The target was a DUF5659 domain-containing protein from Ignavibacteriota, possibly a single domain of it: MYKTKDFYLTAVLVLQGYKIKEHINENNKSVFYFEDSEGLRALVQDYFYDKVRVSPHQFQTSIKTVKALMYN

The starting binder was an antibody Fv: VH: QVQLQQSGPELVRPGVSVKISCKGSGYTFTDHFIHWVKQSHAKSLEWIGVFLAVQDFKNYNQKFKGRATMTVDKSSSTAYMELARLTSEDSAIYYCARFRQPDDDDDDGSYWGQGTSVTVSS VL: DIVLTQSPASLAVSLGQRATISCRASESNGDDLSKFLNWFQQKPGQPPKLLISAASNRASGVPARFIGSGSGTDFSLNIHPVEEDDTAMYFCQQTATNPSTFGGGTKLEIK

The two are predicted to dock like this:
């Protein structure tokens, strides 16, 4: 499993069709788990090297999805 | 207009399973959480769980984990909740609902199905 | 689990007077439960209907005489003036944690 506490990375992963497998709170912070894959790792690397391009509206939608998960 | 339409009443024997349907209309069904709630005849409300179809994300109340199974048929915008190994204590009205999201979302609507009565008779 | 305690369990109020329903949470979710605190009205044979979200925000179509307030772990629903149509069960709910939980309900009657 790939895990991250990065909210905006999680929103990018969701936007690109990756599914959140688990969400837990650790020390009052959300932790998101994904099934690990080469595609996921490549996108994570592209995110940190500022290579990801997204539609602003689609990104807003994925942000809403991740926020909704944090409160359930 | 947002609507949630549930399947009809169920009369079943102990030990059997029941599967309740909840068809959504008037919105993008897969993009919103569907909650399942039990209301016993004593008016108490218990949350069973939630499903978000676009993410295939499920969360169960621990009390119901292992007996309740939530699924969604995306093509028909229909959610299902199956409850196994029924006892008389499972006799209740079961609701599906779309709850308001709490953050800075503009969505301030909360929508409930009409309820499905389940009676478990010995 | 966050336990929501409503009081009173039942309430009889004269037409035109004020009804006050209390909801107290066993704990807050780190801060303040108000963002996650809802009020529902349920009439006999009907599903619950949202009245108030986020402790104080009236839902669409809900009359101004329904006023929610509170913060932290202490919340109230105030109905003034009470009308005949307000005879119902009222529930508070928190959605901050898994599981989401409901108060035990308050029955309002017009005497």
């Amino acid at each position: 499993m790939y895990k991250t506490k990065d909210f905006y990375l999680t929103a990018v992963l969701v936007l690109q069709g990756y599914k959140i497998k688990e969400h837990i709170n650790e020390n009052n912070k959300s932790v998101f788990y994904f099934e690990d894959s080469e595609g996921l790792r490549a996108l994570v690397q592209d995110y940190f090297y500022d290579k990801v391009r997204v539609s602003p509206h689609q990104f807003q939608t994925s942000i809403k999805t991740v926020k909704a998960l944090m409160y359930n | 207009q947002v609507q949630l339409q549930q399947s009809g009443p169920e009369l079943v024997r102990p030990g059997v399973s029941v599967k309740i349907s909840c068809k959504g209309s008037g919105y993008t069904f897969t993009d919103h959480f569907i909650h399942w709630v039990k209301q016993s005849h004593a008016k108490s409300l218990e949350w069973i769980g939630v499903f978000l179809a676009v993410q295939d994300f499920k969360n169960y109340n621990q009390k119901f984990k292992g007996r309740a199974t939530m699924t969604v048929d995306k093509s028909s915008s229909t959610a299902y909740m199956e409850l196994a190994r029924l006892t008389s204590e499972d006799s209740a009205i079961y609701y599906c609902a779309r709850f308001r999201q709490p953050d800075d979302d503009d969505d301030d609507g909360s929508y409930w199905g009409q309820g499905t009565s389940v009676t478990v008779s010995s | 689990d966050i336990v929501l305690t409503q009081s009173p369990a039942s309430l009889a109020v004269s037409l035109g007077q004020r009804a006050t329903i209390s909801c107290r949470a066993s704990e807050s979710n780190g801060d303040d439960l108000s963002k996650f605190l809802n009020w529902f009205q349920q009439k006999p044979g009907q599903p619950p209907k949202l009245l108030i979200s986020a402790a104080s925000n009236r839902a669409s179509g809900v009359p101004a005489r329904f006023i929610g307030s509170g913060s932290g772990t202490d919340f109230s629903l105030n109905i003034h003036p009470v009308e005949e149509d307000d005879t119902a069960m009222y529930f508070c709910q928190q959605t901050a944690t898994n599981p989401s939980t409901f108060g035990g309900g308050t029955k309002l009657e017009i005497k």

Heavy-chain residues are prefixed H: and light-chain residues L:, while target residues have no prefix. Numbering runs sequentially along each chain rather than following an antibody scheme. All structures and effects on binding here were computed from models of the complex, and none was measured.

The site included a helical stretch around Ala68, Leu69 and Tyr71, the terminal Asn72, and a segment running from the Tyr18–Ile20 loop through a strand to Asn27 and Asn28. At the start, H:Phe33, H:Phe57, H:Pro102 and L:Phe36 lay against the helix, and H:Asp103 formed a salt bridge with Lys67. H:Val54 and H:Gln55 hydrogen-bonded to the Tyr18–Ile20 loop. This design served as the first lead, and each variant was made from and compared with the current lead.

## Variant 1: L:Ala96→Val

In CDR-L3, L:Ala96→Val was predicted to be affinity-neutral. Alanine had no steady target contact, and valine only grazed Asn25, while H:Leu52 came to rest against Leu69. A small hydrophobic addition presumably offered little to a polar amide, and the lead was unchanged.

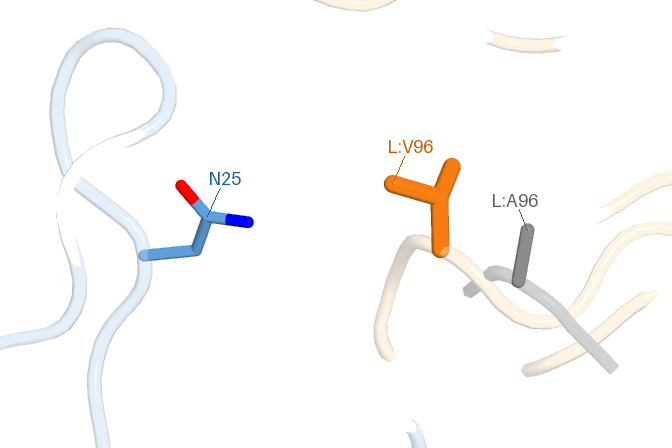
L:Ala96→Val beside Asn25, with the old side chain in gray, the new one in orange and target residues in blue. These views use one predicted model apiece and draw its polar contacts as dashes; only those that persist from model to model count as bonds in the text.

## Variant 2: L:Thr95→Ser

Swapping in L:Thr95→Ser, one position earlier in the loop, was expected to leave an equally good binder. Threonine brushed Tyr71, and serine brushed Tyr71 and Asn72. Serine keeps the hydroxyl but lacks the methyl group, which apparently mattered little with contact this light. It was not kept.

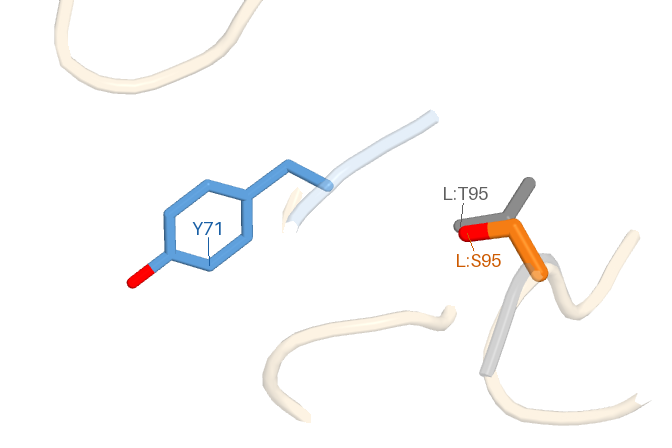
L:Thr95→Ser near Tyr71, with the old binder laid onto the new pose.

## Variant 3: H:Phe57→Val

With H:Phe57→Val in CDR-H2, the modelled interface bound worse. The phenyl ring had rested on Leu69, whereas the valine variant could not be placed reliably on the target. Valine is also hydrophobic but much shorter, so reach or ring surface probably mattered. Phenylalanine stayed.

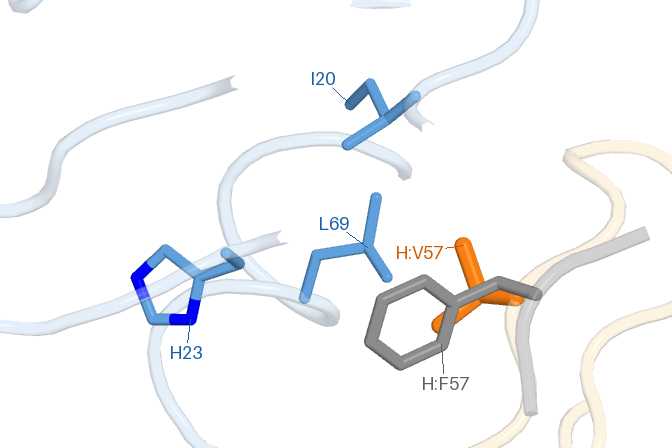
H:Phe57→Val with Ile20, His23 and Leu69, the variant laid onto the earlier design's pose.

## Variant 4: H:Gln55→Lys

Relative to the current lead, H:Gln55→Lys probably bound worse, according to the prediction. This CDR-H2 glutamine had lain against Val14 and Lys19 and hydrogen-bonded to the backbone of Tyr18 and Ile20. The lysine variant had no dependable pose and was dropped. An amide can both donate and accept hydrogen bonds, while lysine only donates, and its positive charge may have been unwelcome beside Lys19.

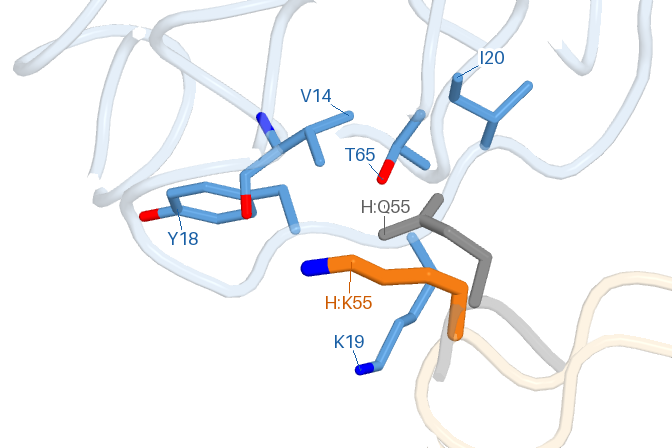
H:Gln55→Lys with Val14, Tyr18, Lys19, Ile20 and Thr65, the variant laid onto the earlier design's pose.

## Variant 5: H:Ile34→Met and L:Thr95→Ser

Combining H:Ile34→Met in CDR-H1 with L:Thr95→Ser was computed to be affinity-neutral. Neither isoleucine nor methionine engaged the target steadily, and serine again just skimmed Tyr71 and Asn72. Exchanging hydrophobic residues away from the contact surface seemed to add nothing, so the lead stood.

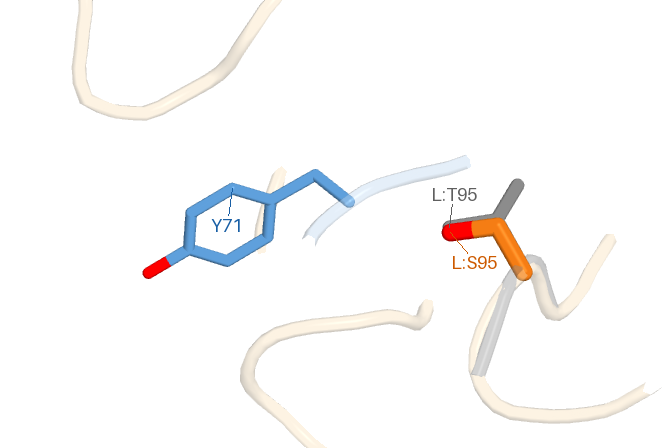
L:Thr95→Ser near Tyr71, with the old binder laid onto the new pose.

## Variant 6: H:Phe57→Pro

Introducing H:Phe57→Pro was predicted to leave a weaker binder. In place of a ring seated on Leu69, the model gave no trustworthy arrangement of the complex. Proline restricts the backbone, but valine had also fared worse here, so the simplest shared explanation was loss of the large aromatic side chain. The variant was set aside.

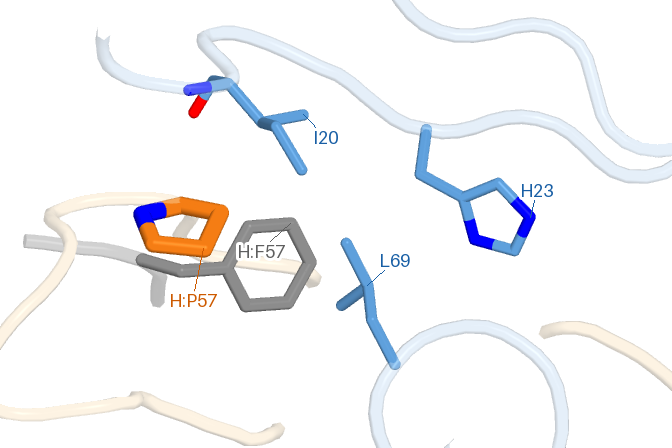
H:Phe57→Pro with Ile20, His23 and Leu69.

## Variant 7: H:Phe33→Leu

With H:Phe33→Leu in CDR-H1, the interface was predicted to bind far better. Phenylalanine had touched Ala68, Leu69 and Asn72, and leucine retained Ala68 and Asn72. Around it, H:His35 and H:Phe99 gained contact with Asn72, and H:Leu52 with Leu69.

A smaller, more flexible hydrophobic side chain may have let its neighbours settle closer to the end of the helix. The H:Leu52 contact alone was an unlikely cause, having also appeared in the neutral variant 1. This design became the current lead.

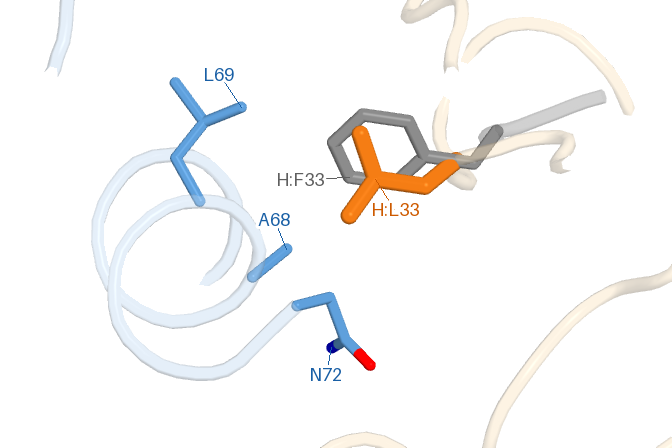
H:Phe33→Leu with Ala68, Leu69 and Asn72.

## Variant 8: H:Lys58→Ile

Against the new lead, H:Lys58→Ile in CDR-H2 probably bound better, by the computed ranking. Neither residue made steady target contact, and the contacts of H:Leu33 with Asn72 and L:Phe36 with Asn25 were lost. The contacts therefore did not explain the gain, although an indirect effect on the loop carrying H:Gln55 and H:Phe57 was conceivable. The substitution was carried forward.

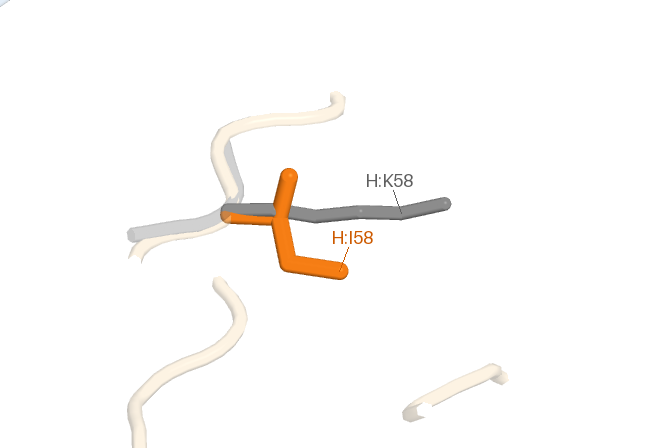
H:Lys58→Ile, with no target residue close enough to be drawn.

## Variant 9: L:Thr95→Ser and L:Thr97→Arg

In CDR-L3, L:Thr95→Ser with L:Thr97→Arg was predicted to reduce affinity. In the current lead, L:Thr95 now hydrogen-bonded to the Tyr71 backbone and lay against Asn72, and serine kept only the latter contact. L:Arg97 grazed Asn25, where threonine had made no steady contact.

Elsewhere, H:Phe99 lost Asn72, H:Arg100 lost its backbone hydrogen bond to that residue, and H:Leu33 shifted from Leu69 to Asn72. New contacts from H:Phe57 to Lys21 and L:Asp31 to Asn27 apparently did not compensate. Neither substitution was kept.

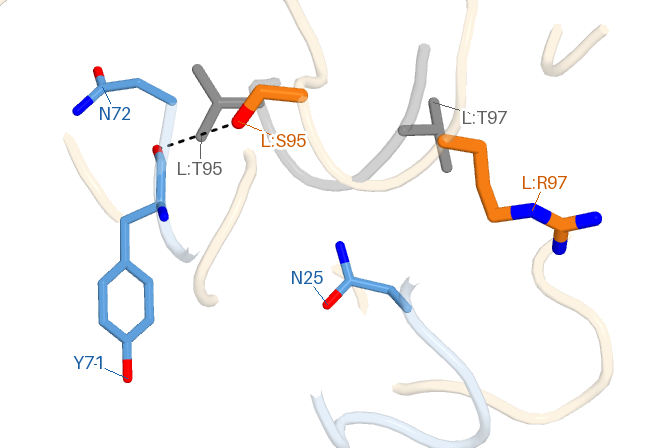
L:Thr95→Ser and L:Thr97→Arg with Asn25, Tyr71 and Asn72.

## Variant 10: L:Thr95→Ser and L:Ser100→Thr

Pairing L:Thr95→Ser with L:Ser100→Thr, also in CDR-L3, was expected to leave a weaker binder. Serine at L:95 again lacked the bond to Tyr71 and only brushed Asn25 and Asn72, while L:100 had no steady contact before or after. The heavy-chain losses of variant 9 recurred, and the pair was dropped. The earlier neutrality of serine had been found in a different lead, so it need not have carried over.

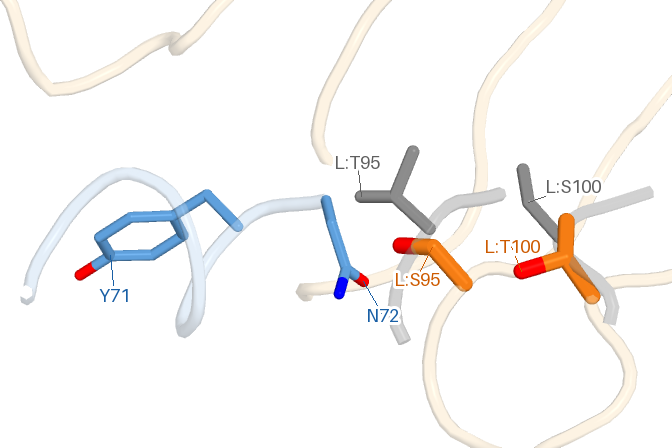
L:Thr95→Ser and L:Ser100→Thr with Tyr71 and Asn72.

## Variant 11: L:Thr97→Arg and L:Ser100→Thr

With L:Thr97→Arg and L:Ser100→Thr together, the modelled interface bound worse. Neither original residue had steady target contact, nor did the arginine, and L:Thr100 merely skimmed Asn72. H:Gln55 gained Thr65 and H:Gln101 gained Ala68, but the same heavy-chain contacts with Leu69 and Asn72 disappeared.

Because L:Thr95 was intact here, no single substitution accounted for all three pairings. Their common feature suggested that changes in CDR-L3 could unsettle the heavy chain's hold on the target's terminus. The lead remained.

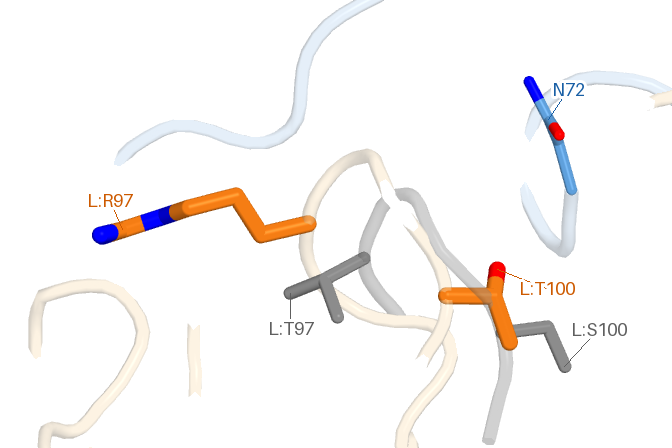
L:Thr97→Arg and L:Ser100→Thr with Asn72.

## Variant 12: L:Lys35→Glu and L:Ala96→Tyr

Relative to the current lead, L:Lys35→Glu in CDR-L1 with L:Ala96→Tyr probably bound better, as modelled. Lysine had leaned against Tyr71, and glutamate kept that contact while adding a hydrogen bond. Tyrosine preserved the backbone hydrogen bond that L:Ala96 now made to Asn25, lay against Asn25 and Asn28, and hydrogen-bonded to the Asn28 backbone.

Nearby, L:Asp31 gained contact with Asn27 and a bond to its backbone, and L:Phe36 regained Asn25, although H:Phe57 lost His23. A long ring tipped with a hydroxyl plausibly suited this polar loop, but the credit could not be divided between the substitutions. Both entered the lead.

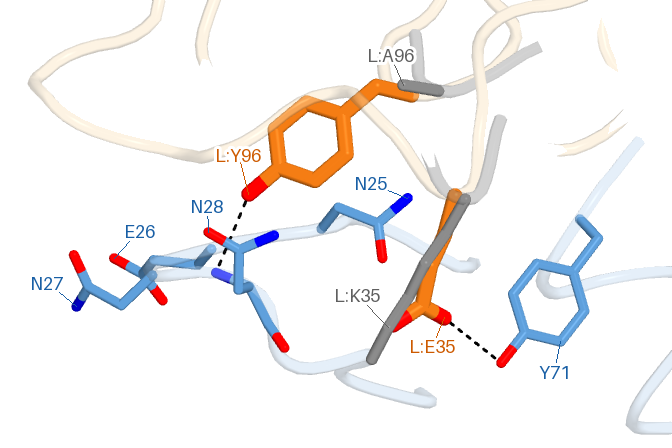
L:Ala96→Tyr and L:Lys35→Glu with Asn25, Glu26, Asn27, Asn28 and Tyr71.

## Variant 13: H:Leu52→Phe and L:Tyr96→Trp

Combining H:Leu52→Phe in CDR-H2 with L:Tyr96→Trp was predicted to reduce affinity sharply. Phenylalanine kept leucine's contact with Leu69 and added Thr65. Tryptophan retained the interactions with Asn25 but lost those with Asn28, and L:Asp31 lost its bond to the Asn27 backbone.

The missing tyrosine hydroxyl may have loosened the hold on this loop, or the extra bulk at H:52 may have crowded the helix. The two effects were not separated, and neither substitution was kept.

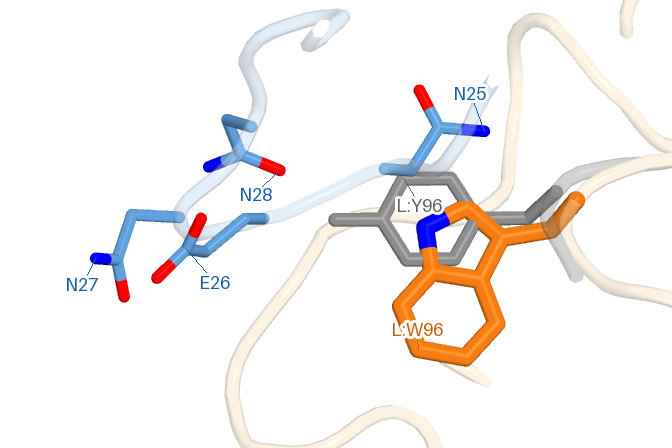
L:Tyr96→Trp with Asn25, Glu26, Asn27 and Asn28.

## Variant 14: H:Pro102→Ile and L:Thr95→Ile

Swapping in H:Pro102→Ile in CDR-H3 and L:Thr95→Ile was expected to leave a stronger binder. Proline had touched Lys67, Ala68 and Tyr71. Its replacement kept Tyr71 and made a backbone hydrogen bond to Asn72, perhaps because isoleucine has the backbone NH that proline lacks. L:Ile95 gave up threonine's bond to Tyr71 but stayed against Asn72.

H:His35 and H:Arg100 gained hydrogen bonds to the backbone of Asn72 and Tyr71, respectively, and H:Phe57 recovered His23. These gains apparently outweighed the lost links from H:Phe99 to Asn72, H:Gln101 to Lys64 and L:Phe36 to Asn25. The pair became part of the lead, with neither member isolated as the cause.

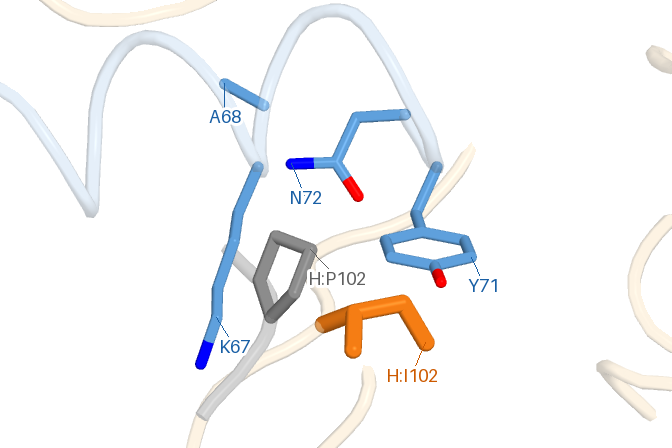
H:Pro102→Ile with Lys67, Ala68, Tyr71 and Asn72.

## Variant 15: L:Ile95→Val

With L:Ile95→Val, the interface was computed to bind worse. Valine kept the contact with Asn72 and added Tyr71, and L:Glu35 gained contact and a hydrogen bond with Tyr71. However, H:His35 and H:Arg100 lost their bonds to the target's backbone, with H:His35 now simply touching Asn72, and H:Phe57 lost His23. Isoleucine's extra carbon may have helped position the terminus for those bonds, and it was retained.

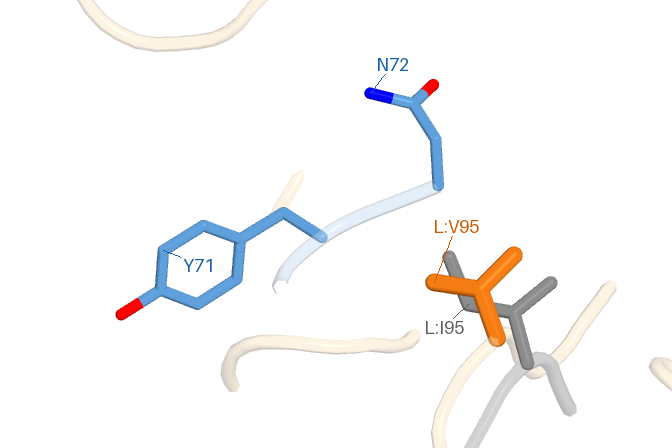
L:Ile95→Val with Tyr71 and Asn72.

## The final design

The best design overall was variant 14: VH: QVQLQQSGPELVRPGVSVKISCKGSGYTFTDHLIHWVKQSHAKSLEWIGVFLAVQDFINYNQKFKGRATMTVDKSSSTAYMELARLTSEDSAIYYCARFRQIDDDDDDGSYWGQGTSVTVSS VL: DIVLTQSPASLAVSLGQRATISCRASESNGDDLSEFLNWFQQKPGQPPKLLISAASNRASGVPARFIGSGSGTDFSLNIHPVEEDDTAMYFCQQIYTNPSTFGGGTKLEIK

It carried H:Phe33→Leu, H:Lys58→Ile, H:Pro102→Ile, L:Lys35→Glu, L:Thr95→Ile and L:Ala96→Tyr. It was predicted to bind far better than the starting design, and its interface was modelled with confidence.

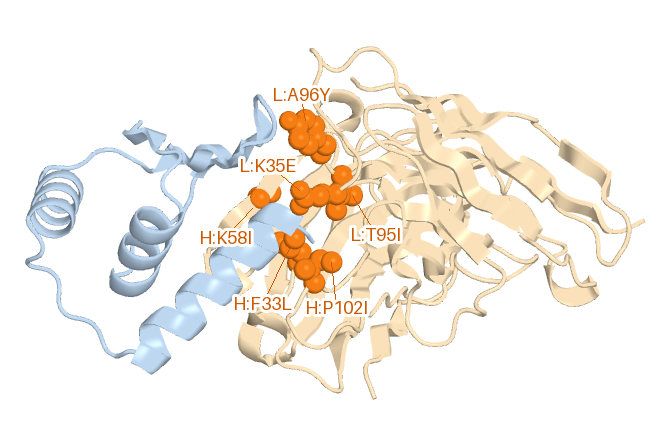
The whole final complex, with the target in pale blue, the binder in pale orange and side chains that differ from the start as orange spheres.

## What this target wanted from a binder

At the terminal helix, the predictions favored aliphatic side chains supported by hydrogen bonds to the target's backbone. Leucine at H:33 gave the clearest single gain, and isoleucine was preferred to valine at L:95. H:Leu52 covered Leu69, H:Ile102 and L:Phe36 lay against Tyr71, and H:His35, H:Arg100 and H:Ile102 supplied hydrogen bonds around Tyr71 and Asn72.

Along the loop and strand, they favored keeping an amide at H:55 for the Tyr18 and Ile20 backbone, and a large aromatic at H:57, which finally spanned Ile20 to His23 as well as Leu69. Around Asn25 to Asn28, the favored design used the ring and hydroxyl of L:Tyr96, alongside L:Asp31 and L:Asp32. L:Glu35 arrived with that tyrosine but was not among the final contacts, and the benefit of H:Ile58 remained unexplained.

The predictions argued against valine or proline at H:57, lysine at H:55, the combination of H:Phe52 and L:Trp96, and any pairing of L:Ser95, L:Arg97 and L:Thr100. Added contacts did not reliably help when the hydrogen bonds holding the target's terminus or its asparagine-rich loop were lost.